Side-chain substitutions in a minibinder against a phosphopantetheine binding protein

The starting design is a helical minibinder of 86 residues that rests its first and third helices against a phosphopantetheine binding protein from Pseudonocardiaceae. All structures and changes in binding described here are computed, not measured.

The target sequence is: MNLYVAMPDAEVIPGDGAAMADMVAEAWRDVLRCPGPSQEDNFFELGGHSLAGARVMSRLQPNVEAELTMRMLFDNPVFGEFVAAVTRLARRPA

The starting binder sequence is: SDDEEIADYKFFILLVEPFLDRVNDILEDYGLEGDAELHRLARKLRRRQRRVKREAEESTEGLREKLEELAEDLDEFIRAFRRAAQ

Modelled complex:
Amino acid sequence: MNLYVAMPDAEVIPGDGAAMADMVAEAWRDVLRCPGPSQEDNFFELGGHSLAGARVMSRLQPNVEAELTMRMLFDNPVFGEFVAAVTRLARRPA
Amino acid sequence: SDDEEIADYKFFILLVEPFLDRVNDILEDYGLEGDAELHRLARKLRRRQRRVKREAEESTEGLREKLEELAEDLDEFIRAFRRAAQ
Repeated sequence: MNLYVAMPDAEVIPGDGAAMADMVAEAWRDVLRCPGPSQEDNFFELGGHSLAGARVMSRLQPNVEAELTMRMLFDNPVFGEFVAAVTRLARRPA
Repeated sequence: SDDEEIADYKFFILLVEPFLDRVNDILEDYGLEGDAELHRLARKLRRRQRRVKREAEESTEGLREKLEELAEDLDEFIRAFRRAAQ
């Protein structure tokens, strides 16, 4: 009998791309003051710059044990690509 | 909040220093280690980073504006780098 019950409303089990995408989207919205990135939005075209990128990294770092780097954002400036890069690092064992 | 924003600023200052320490490795990866303009921009960025780091240790007054200047220097370097590496 598998009685694993989803939490009523608040807890999301991190470790899949949907949960990471939500965290990254919230960081982009908070830092860039944008309505919400789509998969094709480019960080720098939304008005992002290196300080904004560092703020995004700072907000995400407590949720990811691997070290996030500014190079990740410059190599992956499109939201969907950036989420994929962060998600891959989040899967690294502690 | 203000404590989180101050922590974000200090995190940025600390990110720039190791980036500069590795700039030659990055340029080598792209065959650009002989690009004098990229080295000039990196030296300009390093000088500003040292000044902003010192000022942040003394006071948070005006720190956002100084970090934005540092970020502008970093953005100039990165745009030039990406253009040269395309």

On binder helix 1, Asp8 lies against target Arg55 and hydrogen-bonds to Ser58, while the binder's Phe11, Phe12 and Leu15 cover a helical surface formed by target Ser50, Leu51, Ala54, Met57, Ser58 and Met70. From helix 3, Ala71, Leu74 and Asp75 gather around target Ser50, and binder Ile78 meets target Phe74. Each trial alters the best binder so far, called the baseline, and is compared with it.

In the first trial, the Asp8→Ile mutant is predicted to bind about as well as the baseline. Isoleucine keeps the contact with target Arg55 but cannot hydrogen-bond to Ser58. That bond therefore seems dispensable, at least when a nonpolar side chain takes its place. The baseline stays as it is.

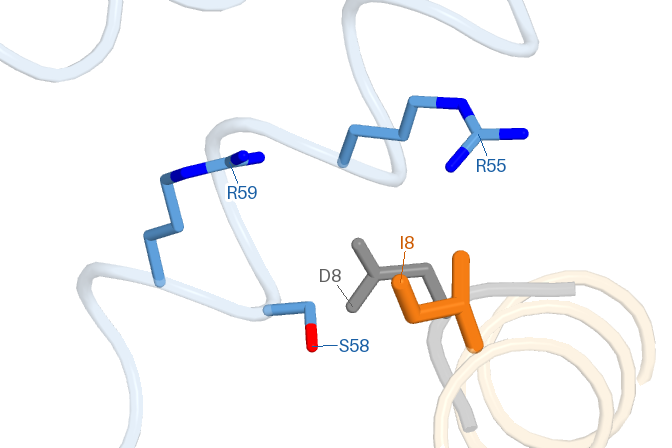
Asp8→Ile is shown near target Arg55, Ser58 and Arg59, with the old side chain gray, the new one orange and target residues blue. Here and below, any dashes link polar atoms that lie close in one sampled model; the text counts only contacts that most of the models share.

With Asp8→Asn in place, the binder is expected to bind the target less well. Asparagine has nearly the shape of aspartate without its charge, and the variant has no reliably predicted placement. One reading is that it gives up attraction to target Arg55 without offering the nonpolar packing of isoleucine, though there are no dependable contacts to confirm this.

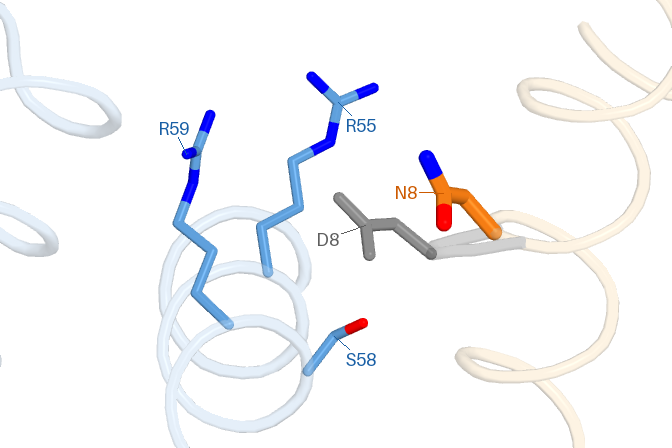
Asp8→Asn is shown near target Arg55, Ser58 and Arg59.

Grafting Asp75→Asn onto the baseline loosens its predicted grip. On helix 3, the aspartate hydrogen-bonds to both the backbone and the side chain of target Ser50, whereas with asparagine the binder's position becomes uncertain. A charged carboxylate is a stronger acceptor than an amide, which may be why it suits this site.

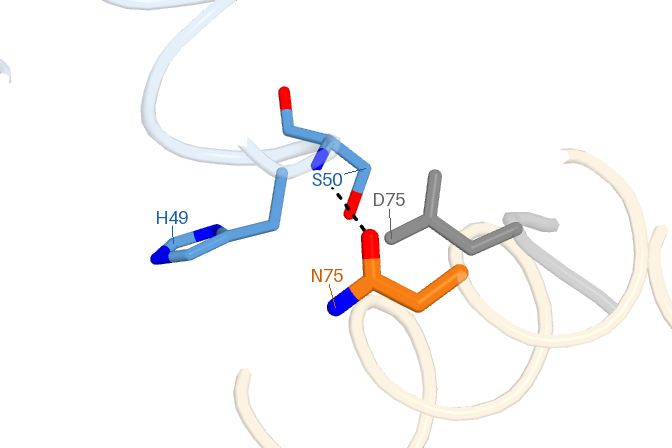
Asp75→Asn is shown beside target His49 and Ser50.

When Arg82→Val is introduced, predicted affinity falls. The arginine, farther along helix 3, only grazes target Phe44 and Phe74, and the valine variant yields no trustworthy model of the complex. Such light contacts do not explain the loss, although valine's weaker preference for helices could contribute.

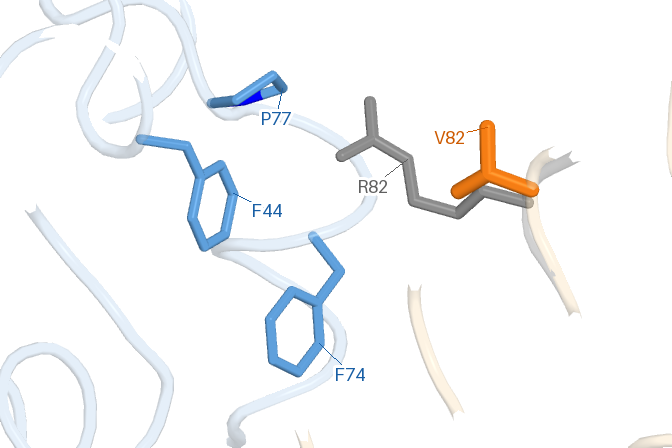
Arg82→Val is laid onto the baseline's pose, near target Phe44, Phe74 and Pro77.

The Asp75→Ser mutant looks like a step backward in predicted binding. The bonds to target Ser50 again give way to an ill-defined complex. Serine and asparagine can both form hydrogen bonds, so polarity alone appears insufficient here, and the charge and geometry of the carboxylate probably matter.

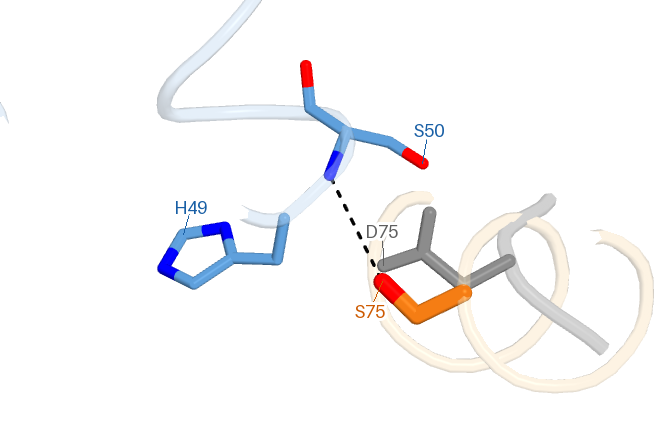
Asp75→Ser is shown beside target His49 and Ser50.

With Tyr9→Asp/Arg64→Lys in place, modelled binding is about the same. On helix 1, a tyrosine that brushes target Leu51 becomes an aspartate that forms a salt bridge with target Arg55. Position 64, on helix 3, makes no lasting contact with either side chain. The new ion pair brings no evident net gain, perhaps because exposed charges are already well solvated, and neither substitution is kept.

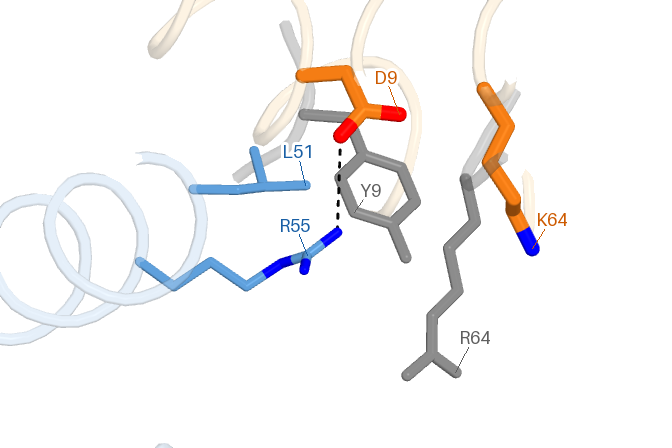
Tyr9→Asp/Arg64→Lys is shown with target Leu51 and Arg55.

Adding Tyr30→Trp to the baseline weakens its computed hold on the target. The tyrosine sits late in helix 1, just within reach of target Arg71, and the tryptophan variant cannot be placed with confidence. The larger ring or the missing hydroxyl may be responsible, but the contacts leave the cause open.

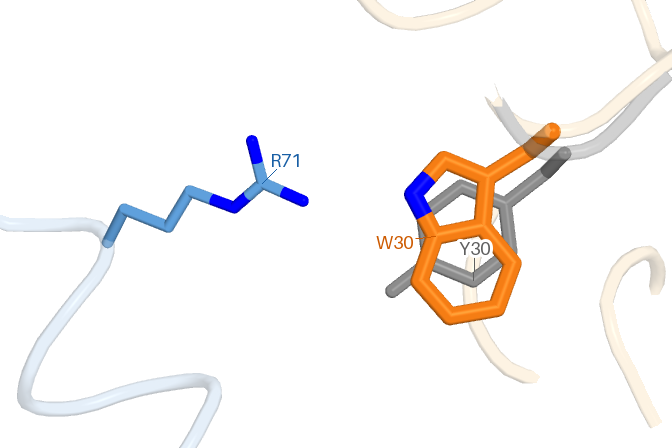
Tyr30→Trp is laid onto the baseline's pose, near target Arg71.

When Pro18→Lys is introduced, predicted affinity rises sharply. The proline has no stable contact with the target, whereas the lysine lies along Glu67, in a target loop, and forms a salt bridge with it. Proline also lacks the backbone amide hydrogen that a regular helix needs, so the substitution may both steady helix 1 and supply a complementary charge. This variant becomes the baseline.

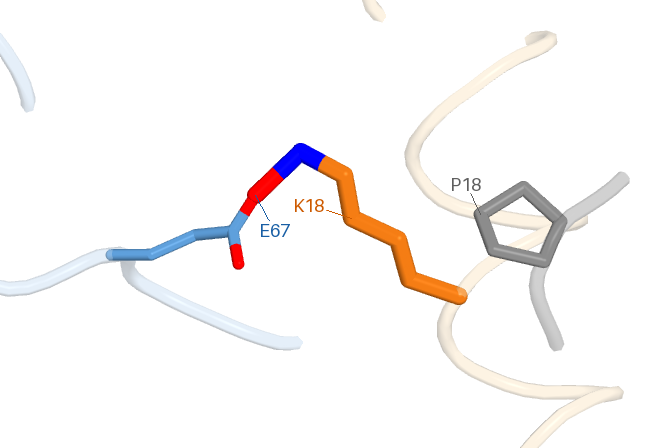
Pro18→Lys is shown beside target Glu67.

The Ile26→Tyr mutant looks like a large improvement in predicted binding. Isoleucine at this helix 1 position rests on target Arg71. Tyrosine preserves that contact and extends to target Asp75, touching it and forming a hydrogen bond. A ring tipped with a hydroxyl plausibly suits a site with an arginine to lie against and a carboxylate beyond. Packing also shifts elsewhere: binder Leu15 exchanges target Thr69 for Met57, binder Leu74 gains target Phe74, and binder Phe12 and Phe19 lose target Ser50 and Met70, respectively. Tyr26 joins Lys18 in the baseline.

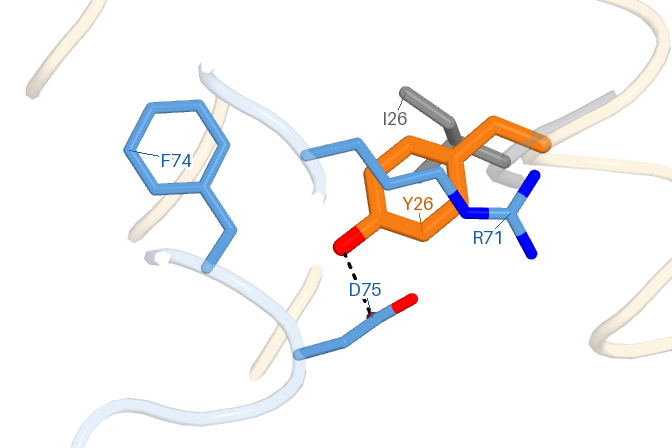
Ile26→Tyr is shown with target Arg71, Phe74 and Asp75.

With Tyr26→Glu in place, the binder is expected to bind far less well. The ring that contacts target Arg71 and Asp75 is gone, and no dependable binding arrangement emerges. Glutamate might in principle pair with the arginine, but it offers less packing surface and would probably be repelled by the target aspartate.

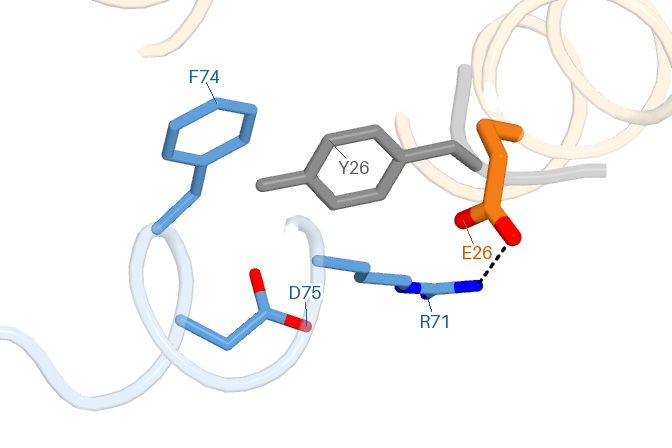
Tyr26→Glu is shown with target Arg71, Phe74 and Asp75.

Grafting Asp29→Trp onto the baseline greatly loosens its predicted grip. The aspartate, a turn beyond binder Tyr26, forms a salt bridge with target Arg71, which the tryptophan only skims. Binder Phe11 and Asp75 also lose packing against target Gln61 and Ser50, respectively, although binder Phe12 regains the serine. At this position, complementary charge seems to be worth more than bulk.

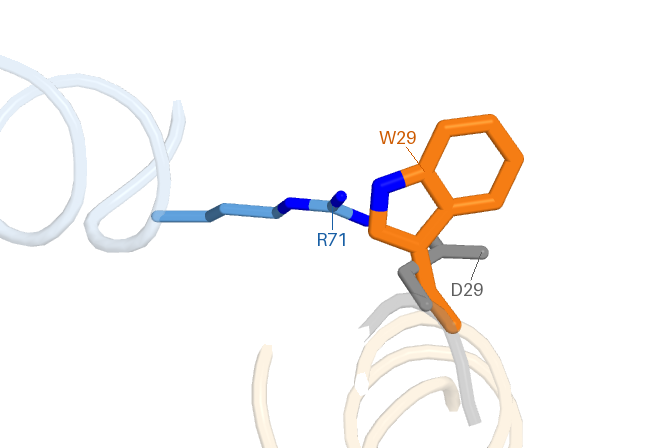
Asp29→Trp is shown beside target Arg71.

When Glu4→Lys is introduced, predicted affinity holds. Neither side chain engages the target consistently from this early position in helix 1, which probably explains why reversing the charge is tolerated. Binder Phe12 picks up target Ser50 without apparent benefit, and the baseline keeps its glutamate.

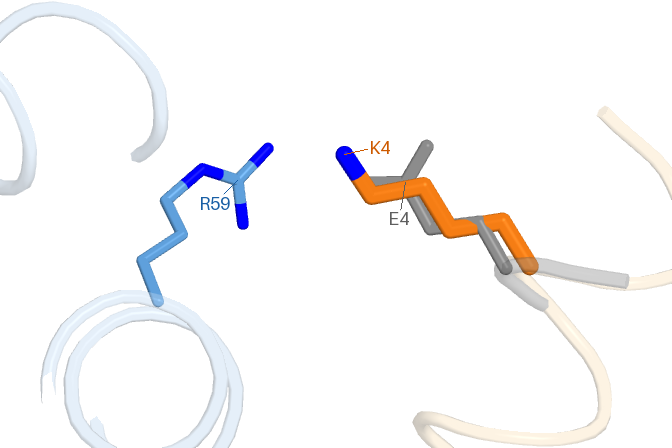
Glu4→Lys is shown near target Arg59.

The Asp25→Gln/Leu74→His mutant looks like a long step backward in computed binding. On helix 1, position 25 loses a marginal contact with target Arg71. On helix 3, histidine retains the leucine's contacts with target Ser50 and Phe74, reaches Met70 and hydrogen-bonds to the serine, which binder Phe12 also touches. Added contacts thus need not improve a prediction. Partly burying a polar ring may be costly, as may removing a negative charge near the arginine, and the trial cannot separate these effects.

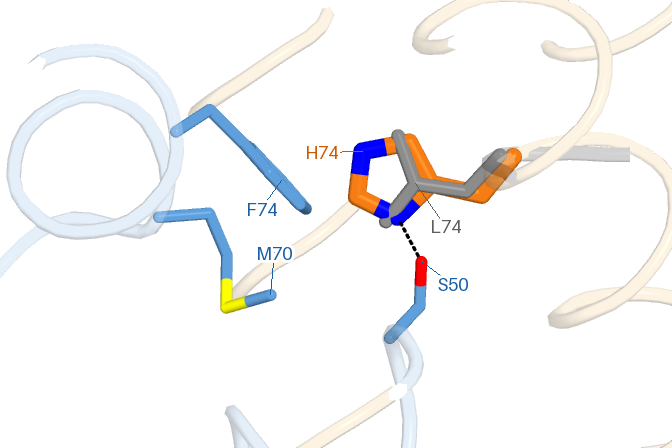
Leu74→His is shown with target Ser50, Met70 and Phe74.

With Asp35→Asn in place, the binder is predicted to bind much as before. The residue lies in a binder loop and has no persistent contact with the target in either form, so its charge presumably matters little to the interface. The substitution is not carried forward.

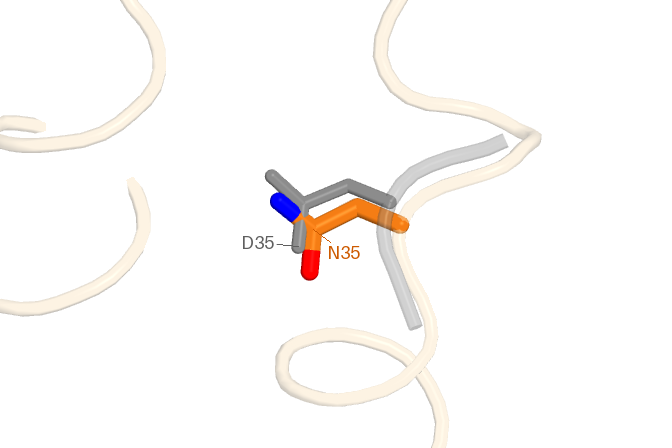
Asp35→Asn is shown with no target residue close enough to be drawn.

Adding Phe19→Trp to the baseline markedly weakens its modelled hold. Both rings sit against target Arg71 and Phe74 from helix 1. Elsewhere, binder Phe12 gains target Ser50, binder Asp75 gains target His49, and binder Phe11 loses target Gln61. These small changes do not readily account for so large a loss, but the indole may be too bulky for a space that fits phenylalanine.

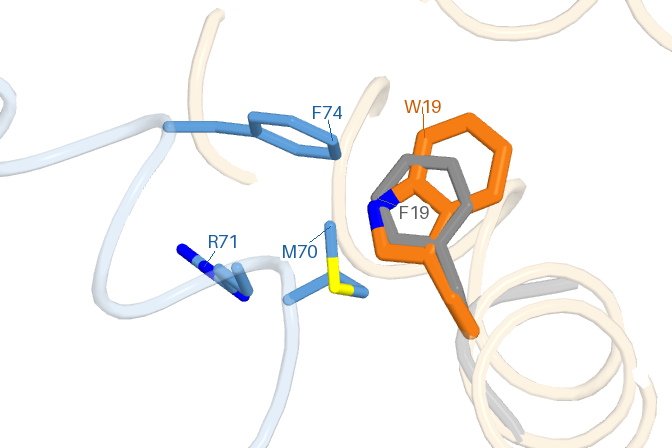
Phe19→Trp is shown with target Met70, Arg71 and Phe74.

When Asp8→Ile/Ile78→His is introduced, predicted affinity rises. Position 8 trades its hydrogen bond to target Ser58 for packing against Arg55. On helix 3, histidine keeps the isoleucine's contact with target Phe74 and also reaches Phe44, placing a ring against an aromatic patch. In addition, binder Glu5 forms a salt bridge with target Arg55, binder Tyr9 and Phe12 settle against target Leu51 and Ser50, respectively, and binder Phe11 leaves target Gln61.

Because Asp8→Ile alone makes little difference to the starting design, it is tempting to credit the histidine. The baseline has since changed, however, and Ile78→His is not tested alone, so the gain belongs to the pair. Both are carried forward.

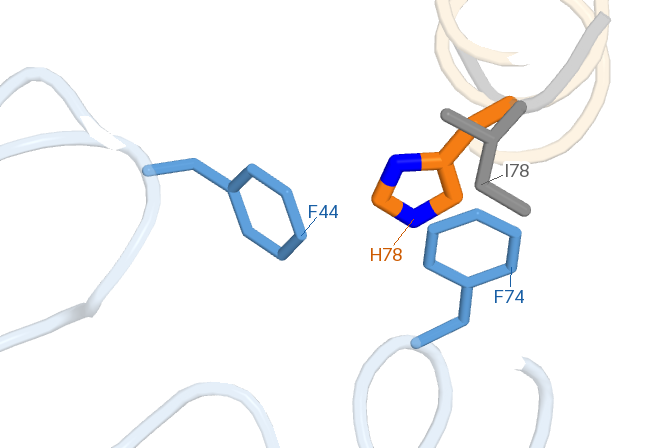
Ile78→His is shown beside target Phe44 and Phe74.

The Ile8→Gln/Phe11→Met mutant is predicted to be a major setback for binding. Glutamine makes only glancing contact with target Arg55, where isoleucine packs, and methionine keeps the phenylalanine's contact with target Ser58 but loses Met57. The salt bridge from binder Glu5 and the packing of binder Tyr9 on target Leu51 disappear too. The early part of helix 1 seems less well seated with these flexible side chains, though neither substitution can be blamed individually.

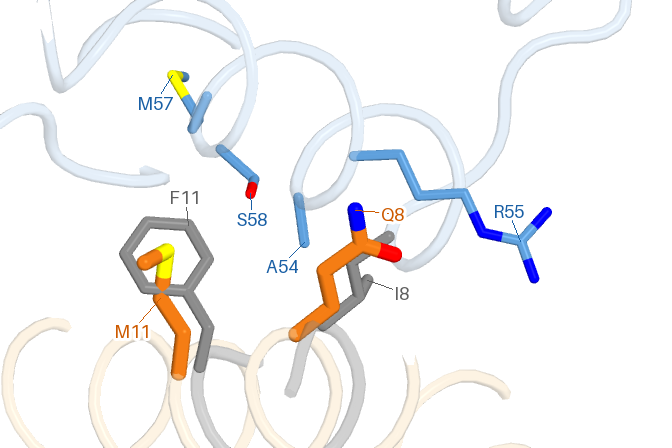
Ile8→Gln/Phe11→Met is shown with target Ala54, Arg55, Met57 and Ser58.

With Asp75→Lys in place, the binder is expected to bind more weakly. The aspartate nestles against target His49 and Ser50 and bonds to the serine's backbone and hydroxyl, whereas lysine finds no regular partner. New contacts from binder Phe11 to target Ala54 and from binder Phe12 to target Met70 do not make up the difference. Like the asparagine and serine variants, this one suggests that the site calls for a negatively charged acceptor.

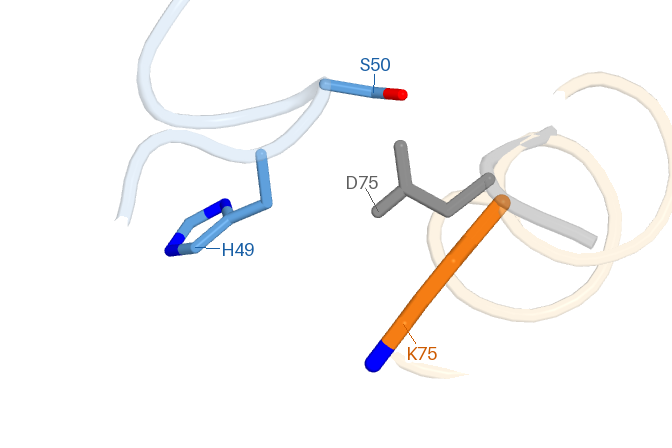
Asp75→Lys is shown beside target His49 and Ser50.

Grafting Leu74→Met onto the baseline leaves its predicted grip essentially unchanged. Methionine touches target Ser50, Met70 and Phe74, just as leucine does in this baseline. The position appears to accept a different nonpolar side chain of similar size, and leucine is retained.

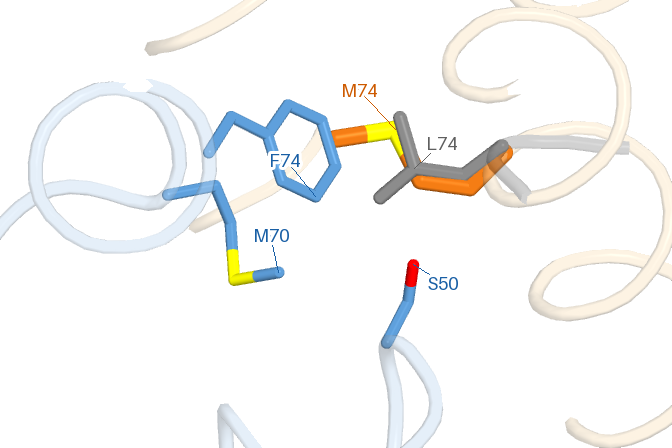
Leu74→Met is shown with target Ser50, Met70 and Phe74.

The best design of the series carries Asp8→Ile/Pro18→Lys/Ile26→Tyr/Ile78→His. It is predicted to bind far better than the starting design, and its interface is modelled with confidence.

Its sequence is: SDDEEIAIYKFFILLVEKFLDRVNDYLEDYGLEGDAELHRLARKLRRRQRRVKREAEESTEGLREKLEELAEDLDEFHRAFRRAAQ

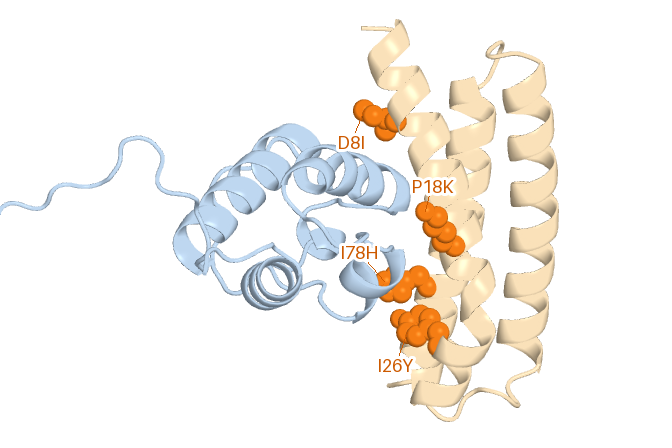
The final complex is shown with the target pale blue, the binder pale orange and the side chains that differ from the start as orange spheres.

Against this target, the predictions favor a nonpolar center with well-matched polar groups around it. Binder Phe11, Phe12 and Leu15 cover the surface around target Ala54, while binder Phe19 and Leu74 meet target Met70 and Phe74. Phenylalanine is preferred to tryptophan at position 19, and either leucine or methionine serves at 74. Binder Ile8 against target Arg55 and binder His78 against target Phe44 and Phe74 are favored as a pair.

Among the binder's polar positions, the predictions favor aspartate at 75 for target Ser50, lysine at 18 for target Glu67, tyrosine at 26 for target Arg71 and Asp75, and aspartate at 29 for the same arginine. They disfavor proline at 18, glutamate at 26, replacement of the carboxylates at 29 and 75, asparagine at 8, tryptophan at 30 and valine at 82, as well as the combinations Asp25→Gln/Leu74→His and Ile8→Gln/Phe11→Met. Changes of charge at binder positions 4 and 35, which lie outside the contact surface, make little predicted difference.